# Fitting a nanobody to the helical face of a plasmid stabilization protein

A protein surface that mixes carboxylates with exposed hydrophobic side chains poses a chemical problem: a binder has to cover the greasy parts without taking water from charges that it cannot pair. Here that surface was a largely helical face of a plasmid stabilization protein from Bacteroidota, and the binder was a 118-residue nanobody. All structures and effects on binding were computed with a model rather than measured.

Target sequence: MGKKIIWSSNALEQLEDIHFYILFESKSIQVADKVVDKIFDSTEILKSKPEIYKLDPKKDNNDGSFRVYFVYDYMISYRITPENIQILRIRHTSRKPKNF

Starting nanobody: EVQLVESGGRLVRTGGSLRLSCAASGSTSSISFMGWFRQAPGKEREVVALIKFRNGVTWHADFVKGRFTISRDNAKNTVYLQMNSLKPEDTAVYYCAALLREPIRLYWGQGTQVTVSS

Structure prediction before any mutation:
């Protein structure tokens, strides 16, 4: 029995901004769709194996529920709750967010 | 769930101007950004200009810089592409697109033909 994935509005907005950014930088619809799809699909394993990835090292007093992993150069932060997996944010590992 | 209808494409002479419109209807409250793309015969579809709905930030491809301007009507779910100083190489079908969040994917209009004669 797997948990449901719940995307925060912040994480959805960040994923939309990633699509915009890739269209802007790479000029490729295919690359933008592929990256977004890869990030979105990467969350599926969390339904059955929520503790597969390491603890978030930046979360003080982490009770084991806050975790992070990477897809391409993007870090995905999530939280395990009794009912759900909450996708909290997606950040590029080496870039500041641009206002697009 | 969203429908995009382009209009305004026609035959114009080199150096002329043209304004394209794209009206969005349906589930428009979830639009993140809209844009214009174009596809010439035998070529891949390429991005021309984008406008972000949240804050109005625009981007234009280098090949249209200074000639084309994307804009949005705040009172309507309509975006425009003002095309000035048109060249024969601007001849293409122009498509409107919108990024929605569920799923995060581009949705496309039917396209409008722009032909620039010598």
């Amino acid at each position: 029995m797997g948990k449901k994935i719940i995307w925060s509005s912040n994480a959805l907005e960040q994923l939309e901004d990633i699509h915009f950014y890739i269209l802007f930088e790479s000029k490729s619809i295919q690359v933008a769709d592929k990256v977004v799809d890869k990030i979105f699909d990467s969350t599926e394993i969390l339904k059955s194996k929520p503790e597969i990835y390491k603890l978030d090292p930046k979360k003080d007093n982490n009770d084991g529920s806050f975790r992070v992993y990477f897809v391409y150069d993007y870090m995905i932060s999530y939280r395990i709750t009794p009912e759900n997996i909450q996708i909290l944010r997606i950040r590029h590992t080496s870039r500041k967010p641009k206002n697009f | 769930e969203v429908q995009l209808v382009e209009s305004g494409g026609r035959l114009v002479r080199t150096g002329g101007s043209l304004r394209l419109s794209c009206a969005a209807s349906g589930s428009t409250s979830s639009i993140s950004f809209m844009g214009w793309f174009r596809q010439a015969p035998g070529k891949e579809r390429e991005v021309v200009a984008l406008i972000k709905f949240r804050n109005g930030v625009t981007w234009h491809a280098d090949f249209v810089k200074g000639r084309f301007t994307i804009s949005r009507d705040n009172a309507k779910n309509t975006v425009y592409l003002q095309m000035n100083s048109l060249k024969p190489e601007d001849t293409a079908v122009y498509y409107c697109a919108a990024l929605l969040r569920e799923p995060i994917r581009l949705y496309w209009g039917q396209g409008t033909q722009v032909t620039v004669s010598s």

Residues were numbered sequentially along each chain, not by an antibody scheme. At the start, the binder's Phe33 in CDR1 and Leu50 in CDR2 rested on target Phe20 and Leu23. Basic side chains from CDR2 and CDR3 paired with target Glu13, Glu16, Asp17, Asp33 and Asp37, while framework residues met target Lys27 and Ile29. Each candidate was compared with the current lead, the best design up to that point.

## Glu102Gly

Glu102Gly, in CDR3, made the nanobody more likely to bind, by the model, and this candidate became the current lead. Neither residue held a steady contact with the target. The edit may have helped by removing a negative charge near an acidic surface, or by letting the loop bend more freely.

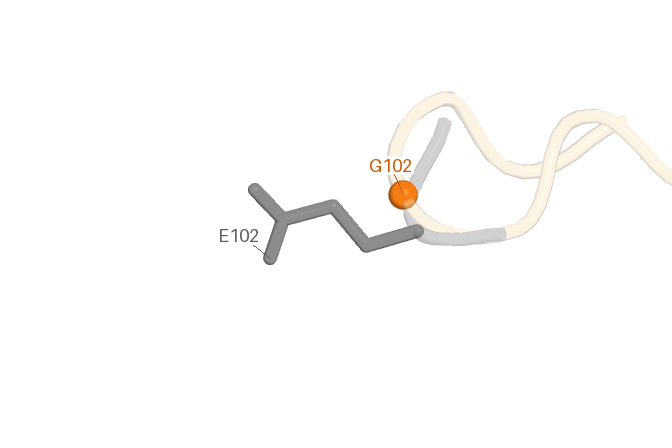
Glu102Gly is shown with the old side chain in gray and the new residue in orange; target residues, blue in close-ups, were too distant to draw. Only one of the repeated predictions is pictured each time, with dashes for its possible hydrogen bonds; the discussion ignores those that don't recur across predictions.

## Asn55Asp

Predicted affinity was about the same after Asn55Asp in CDR2, so the edit was not kept. The asparagine had formed a hydrogen bond to the backbone of target Phe100, whereas aspartate found no lasting partner. That bond apparently contributed little.

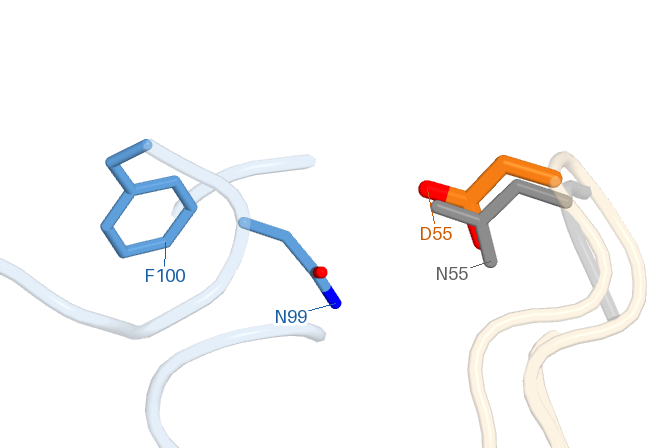
Asn55Asp is shown beside target Asn99 and Phe100.

## Phe33Tyr

The CDR1 edit Phe33Tyr brought neither a predicted gain nor a loss. Tyrosine preserved the ring's packing against target Phe20 and Leu23 and added a hydrogen bond to target His19, while binder Phe37 gained contact with target Leu23. A new hydrogen bond may only repay the cost of taking its partners out of water. Phenylalanine stayed.

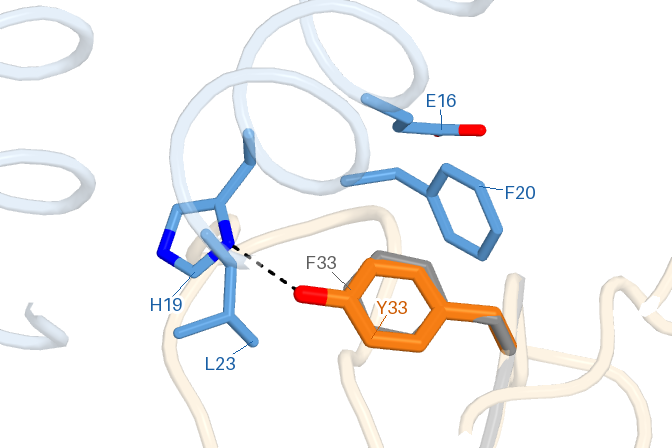
Phe33Tyr is shown with target Glu16, His19, Phe20 and Leu23.

## Val57Thr

With Val57Thr in CDR2, the candidate was about as likely to bind as the current lead, by the model. Valine had leaned on target Asn99, and the similarly sized but polar threonine only grazed target Phe20. This suggested a peripheral position, and valine was retained.

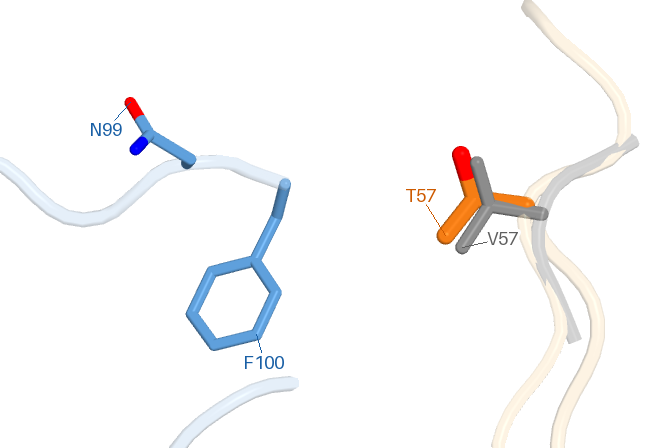
Val57Thr is shown near target Asn99 and Phe100.

## Arg101Lys

Arg101Lys, in CDR3, was predicted to stabilize the complex and was carried forward. Arginine had both packed against target Glu16 and formed a salt bridge with it. Lysine kept the positive charge and the packing but lacked the salt bridge, so the contacts did not explain the improvement.

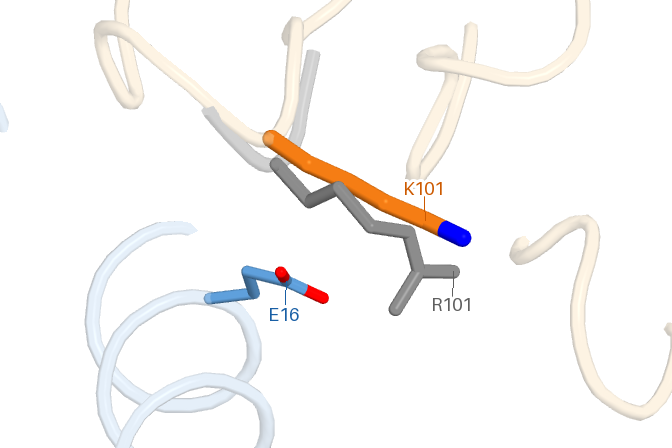
Arg101Lys is shown next to target Glu16.

## Lys52Ile

Lys52Ile in CDR2 left predicted affinity essentially unchanged and was set aside. Isoleucine gave up lysine's salt bridge to target Asp17 but still lay against target Phe20. Either the ion pair was worth little, as exposed ones often are, or a more hydrophobic contact made up for it.

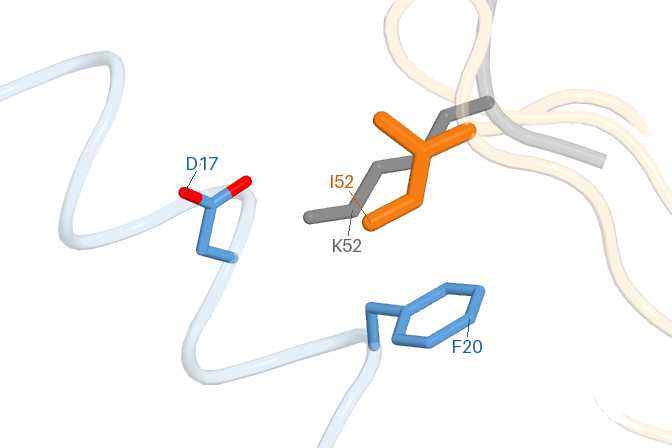
Lys52Ile is shown with target Asp17 and Phe20.

## Pro103Thr

Pro103Thr in CDR3 produced a predicted gain and joined Gly102 and Lys101 in the current lead. Neither proline nor threonine touched the target consistently, but other contacts shifted. The backbone of binder Gly102 gained a hydrogen bond to target Glu16, and framework Arg45 settled against target Ile29. Meanwhile binder Ile104 left target Leu15, and binder Leu106 left target His19 and Ile29. Removing the proline ring probably allowed the loop to sit differently.

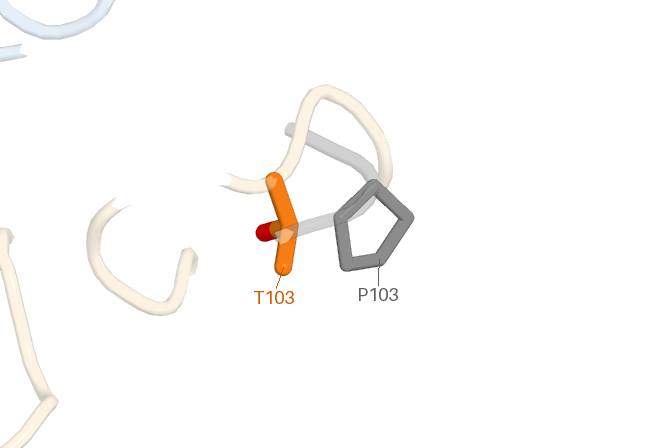
Pro103Thr is shown with no target residue near enough to draw.

## Leu50Arg

Predicted affinity was far lower with Leu50Arg in CDR2, and the edit was dropped. Leucine had nestled against target Phe20, Leu23 and Phe24. The arginine candidate could not be placed on the target reliably, so its contacts were unknown. A long, charged side chain was presumably hard to accommodate on that hydrophobic patch.

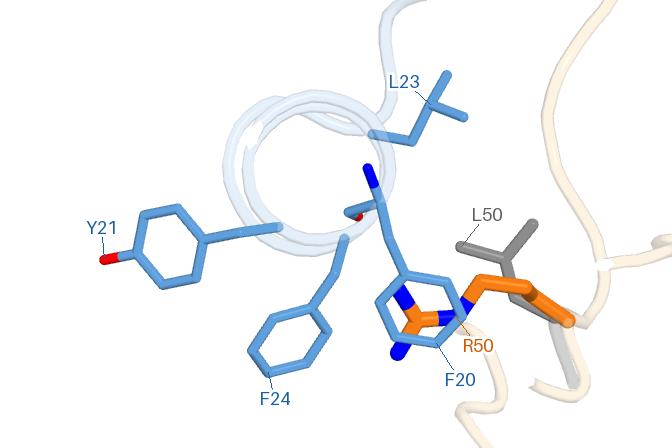
Leu50Arg, laid onto the earlier design's pose, is shown with target Phe20, Tyr21, Leu23 and Phe24.

## Ile104Pro

Ile104Pro in CDR3 caused a large predicted loss. Isoleucine had reached target Val36 and Phe40, but proline reached only Phe40. Next door, binder Arg105 lost both its packing and its salt bridge with target Asp33. Proline likely offered less hydrophobic surface and constrained the backbone that positioned its neighbor, so isoleucine remained.

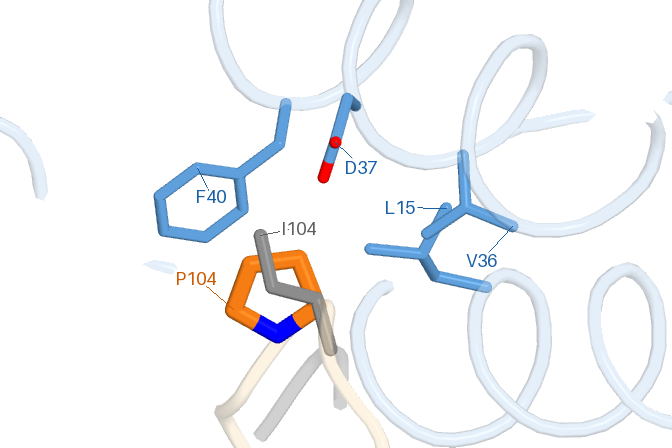
Ile104Pro is shown with target Leu15, Val36, Asp37 and Phe40.

## Lys101Arg

Restoring the starting residue with Lys101Arg made no appreciable difference to predicted affinity, and lysine stayed. Both side chains packed against target Glu16, this time with no salt bridge from arginine. The earlier preference for lysine may have depended on the loop's shape before Pro103Thr.

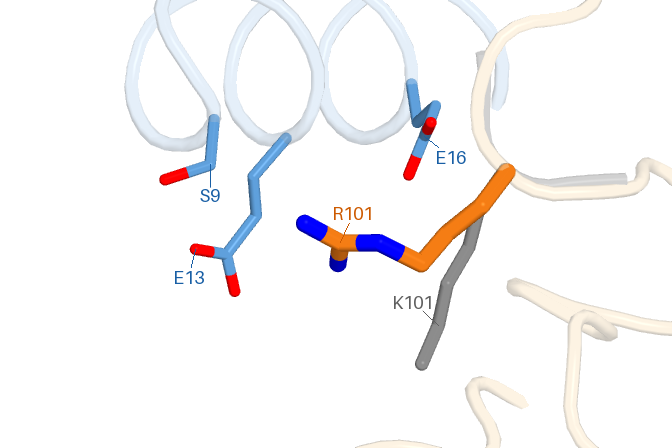
Lys101Arg is shown with target Ser9, Glu13 and Glu16.

## Asn55Asp revisited

On the updated lead, Asn55Asp was again predicted neither to stabilize nor to destabilize the complex. By now even asparagine lacked a persistent target contact, and aspartate made none either, consistent with a tolerant position at the rim. The current lead was unchanged.

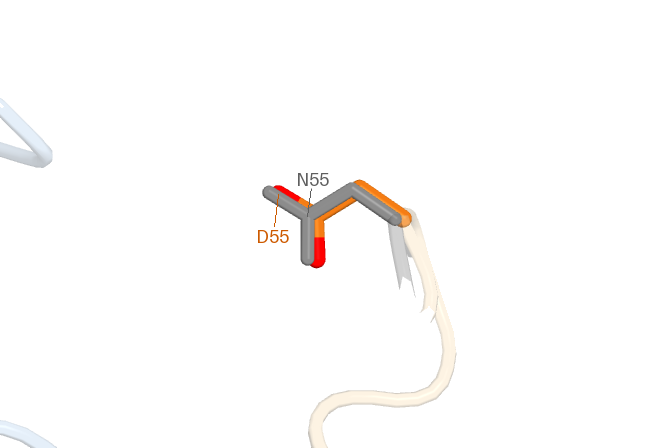
Asn55Asp is shown without target residues, none being close enough.

## Leu99Gln

Leu99Gln in CDR3 made the candidate much less likely to bind, by the model, and was rejected. Like leucine, glutamine lay against target Glu16 and His19, and it added a hydrogen bond to the histidine. Binder Leu106 also reached target His19, while binder Arg105 lost its packing against target Asp33. Partly burying a polar amide plausibly cost more than the new bond returned.

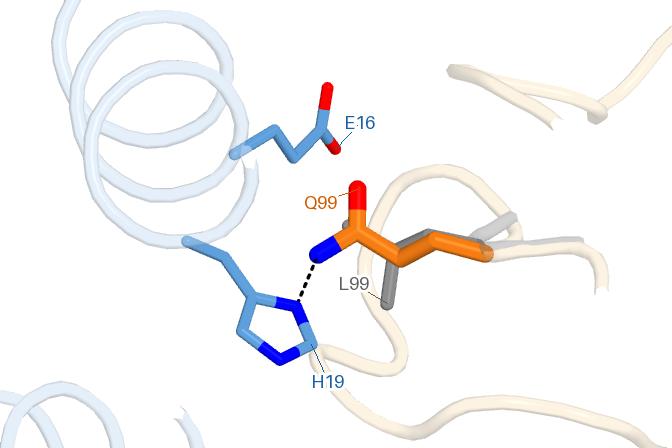
Leu99Gln is shown beside target Glu16 and His19.

## Trp59Tyr

Predicted affinity held roughly level with Trp59Tyr in CDR2. Tryptophan had spanned target Phe24 and Lys27, while the smaller tyrosine covered only Phe24. An aromatic ring against that phenylalanine seemed sufficient, but the current lead kept tryptophan.

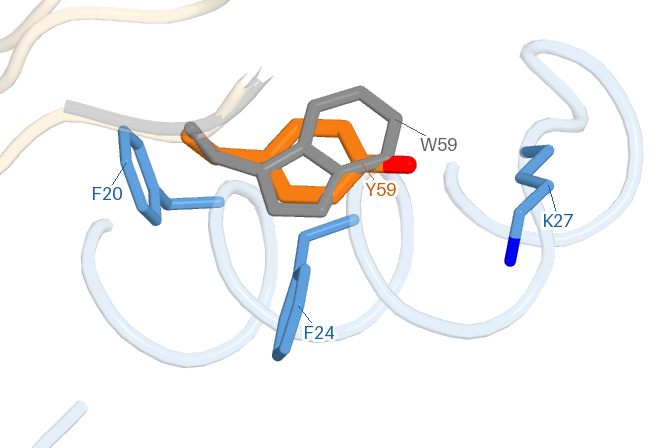
Trp59Tyr is shown with target Phe20, Phe24 and Lys27.

## Gly102Glu

Gly102Glu, a return to the starting residue, was predicted to destabilize the complex and was not adopted. The backbone hydrogen bond to target Glu16 disappeared, and glutamate made no stable contact of its own. Binder Ile104 picked up target Leu15 and Glu16, binder Leu106 met target His19, and framework Arg45 left target Ile29. This largely undid the rearrangement seen with Pro103Thr, suggesting that it relied on glycine's flexibility or lack of charge.

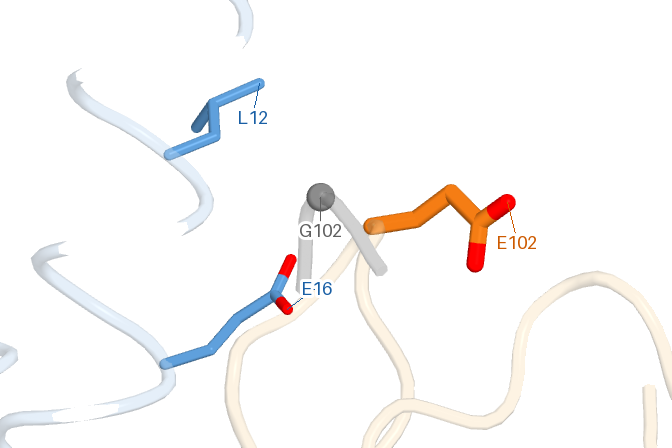
Gly102Glu is shown near target Leu12 and Glu16.

## Phe33Tyr revisited

This time Phe33Tyr gave a large predicted loss, so phenylalanine stayed. Both rings packed against target His19, Phe20 and Leu23, and tyrosine again hydrogen-bonded to the histidine. Binder Phe37 gained target Leu23, binder Leu106 gained target His19 and Ile29, and binder Arg45 lost target Ile29. These contacts did not readily explain the size of the loss. Since the same edit had been neutral before Arg101Lys and Pro103Thr, the altered CDR3 may have left less tolerance for a hydroxyl here.

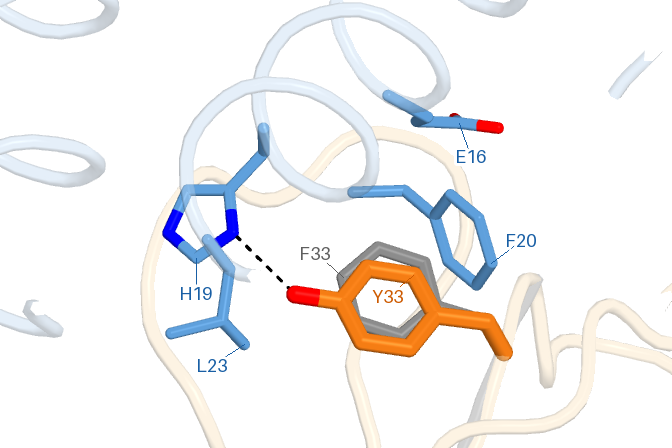
Phe33Tyr is shown among target Glu16, His19, Phe20 and Leu23.

## Phe33Val

Phe33Val was predicted to destabilize the complex severely and was discarded. Phenylalanine had covered target His19, Phe20 and Leu23, whereas the valine candidate yielded no trustworthy bound arrangement. Valine, though hydrophobic, was probably too short to fill the space left by the ring.

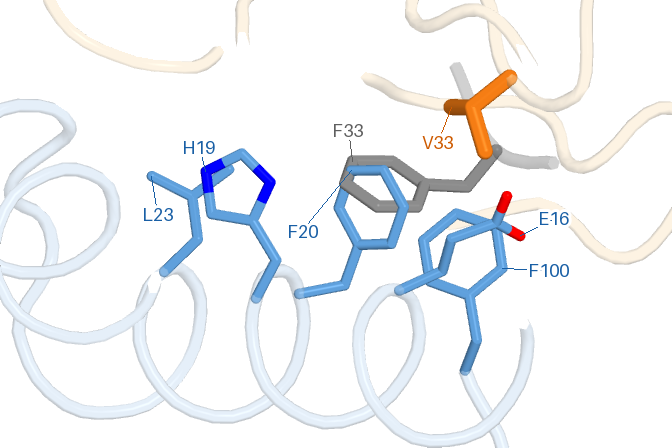
Phe33Val is shown with target Glu16, His19, Phe20, Leu23 and Phe100.

## The final design and what the predictions favored

The best design of the series combined Arg101Lys, Glu102Gly and Pro103Thr, and its predicted affinity was far higher than that of the start. Its interface was modelled with confidence.

Final nanobody: EVQLVESGGRLVRTGGSLRLSCAASGSTSSISFMGWFRQAPGKEREVVALIKFRNGVTWHADFVKGRFTISRDNAKNTVYLQMNSLKPEDTAVYYCAALLKGTIRLYWGQGTQVTVSS

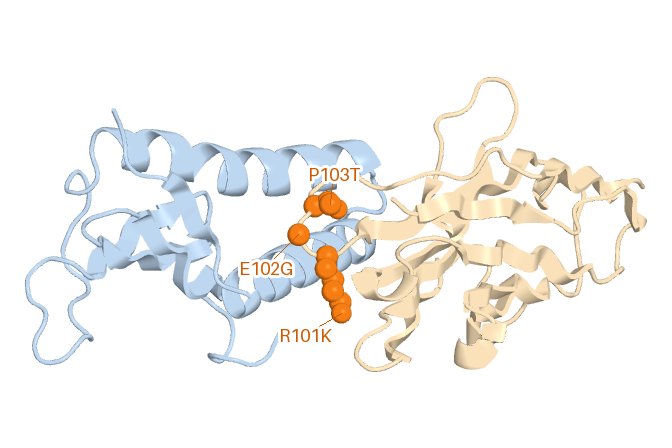
The final complex is shown with the target in pale blue, the binder in pale orange, and Arg101Lys, Glu102Gly and Pro103Thr as orange spheres.

The predictions favored a well-fitted nonpolar center: binder Phe33, Leu50 and Leu99 over target His19, Phe20, Leu23 and Phe24, with binder Ile104 against target Val36 and Phe40. In CDR3 they preferred glycine to glutamate at 102 and threonine to proline at 103, a combination in which the backbone reached target Glu16. With those in place, lysine and arginine served about equally at 101.

Around that center, binder Ser32 bonded to target Glu16, binder Arg54 and Arg105 paired with target carboxylates, and framework residues covered target Lys27 and Ile29, although none of these was varied. Binder positions 52, 55, 57 and 59 tolerated the replacements tried. The predictions argued against charge at binder position 50, a polar amide at 99, proline at 104, and a small side chain or, with the final CDR3, a hydroxyl at 33. At the center of this site, they favored keeping nonpolar packing over adding a hydrogen bond.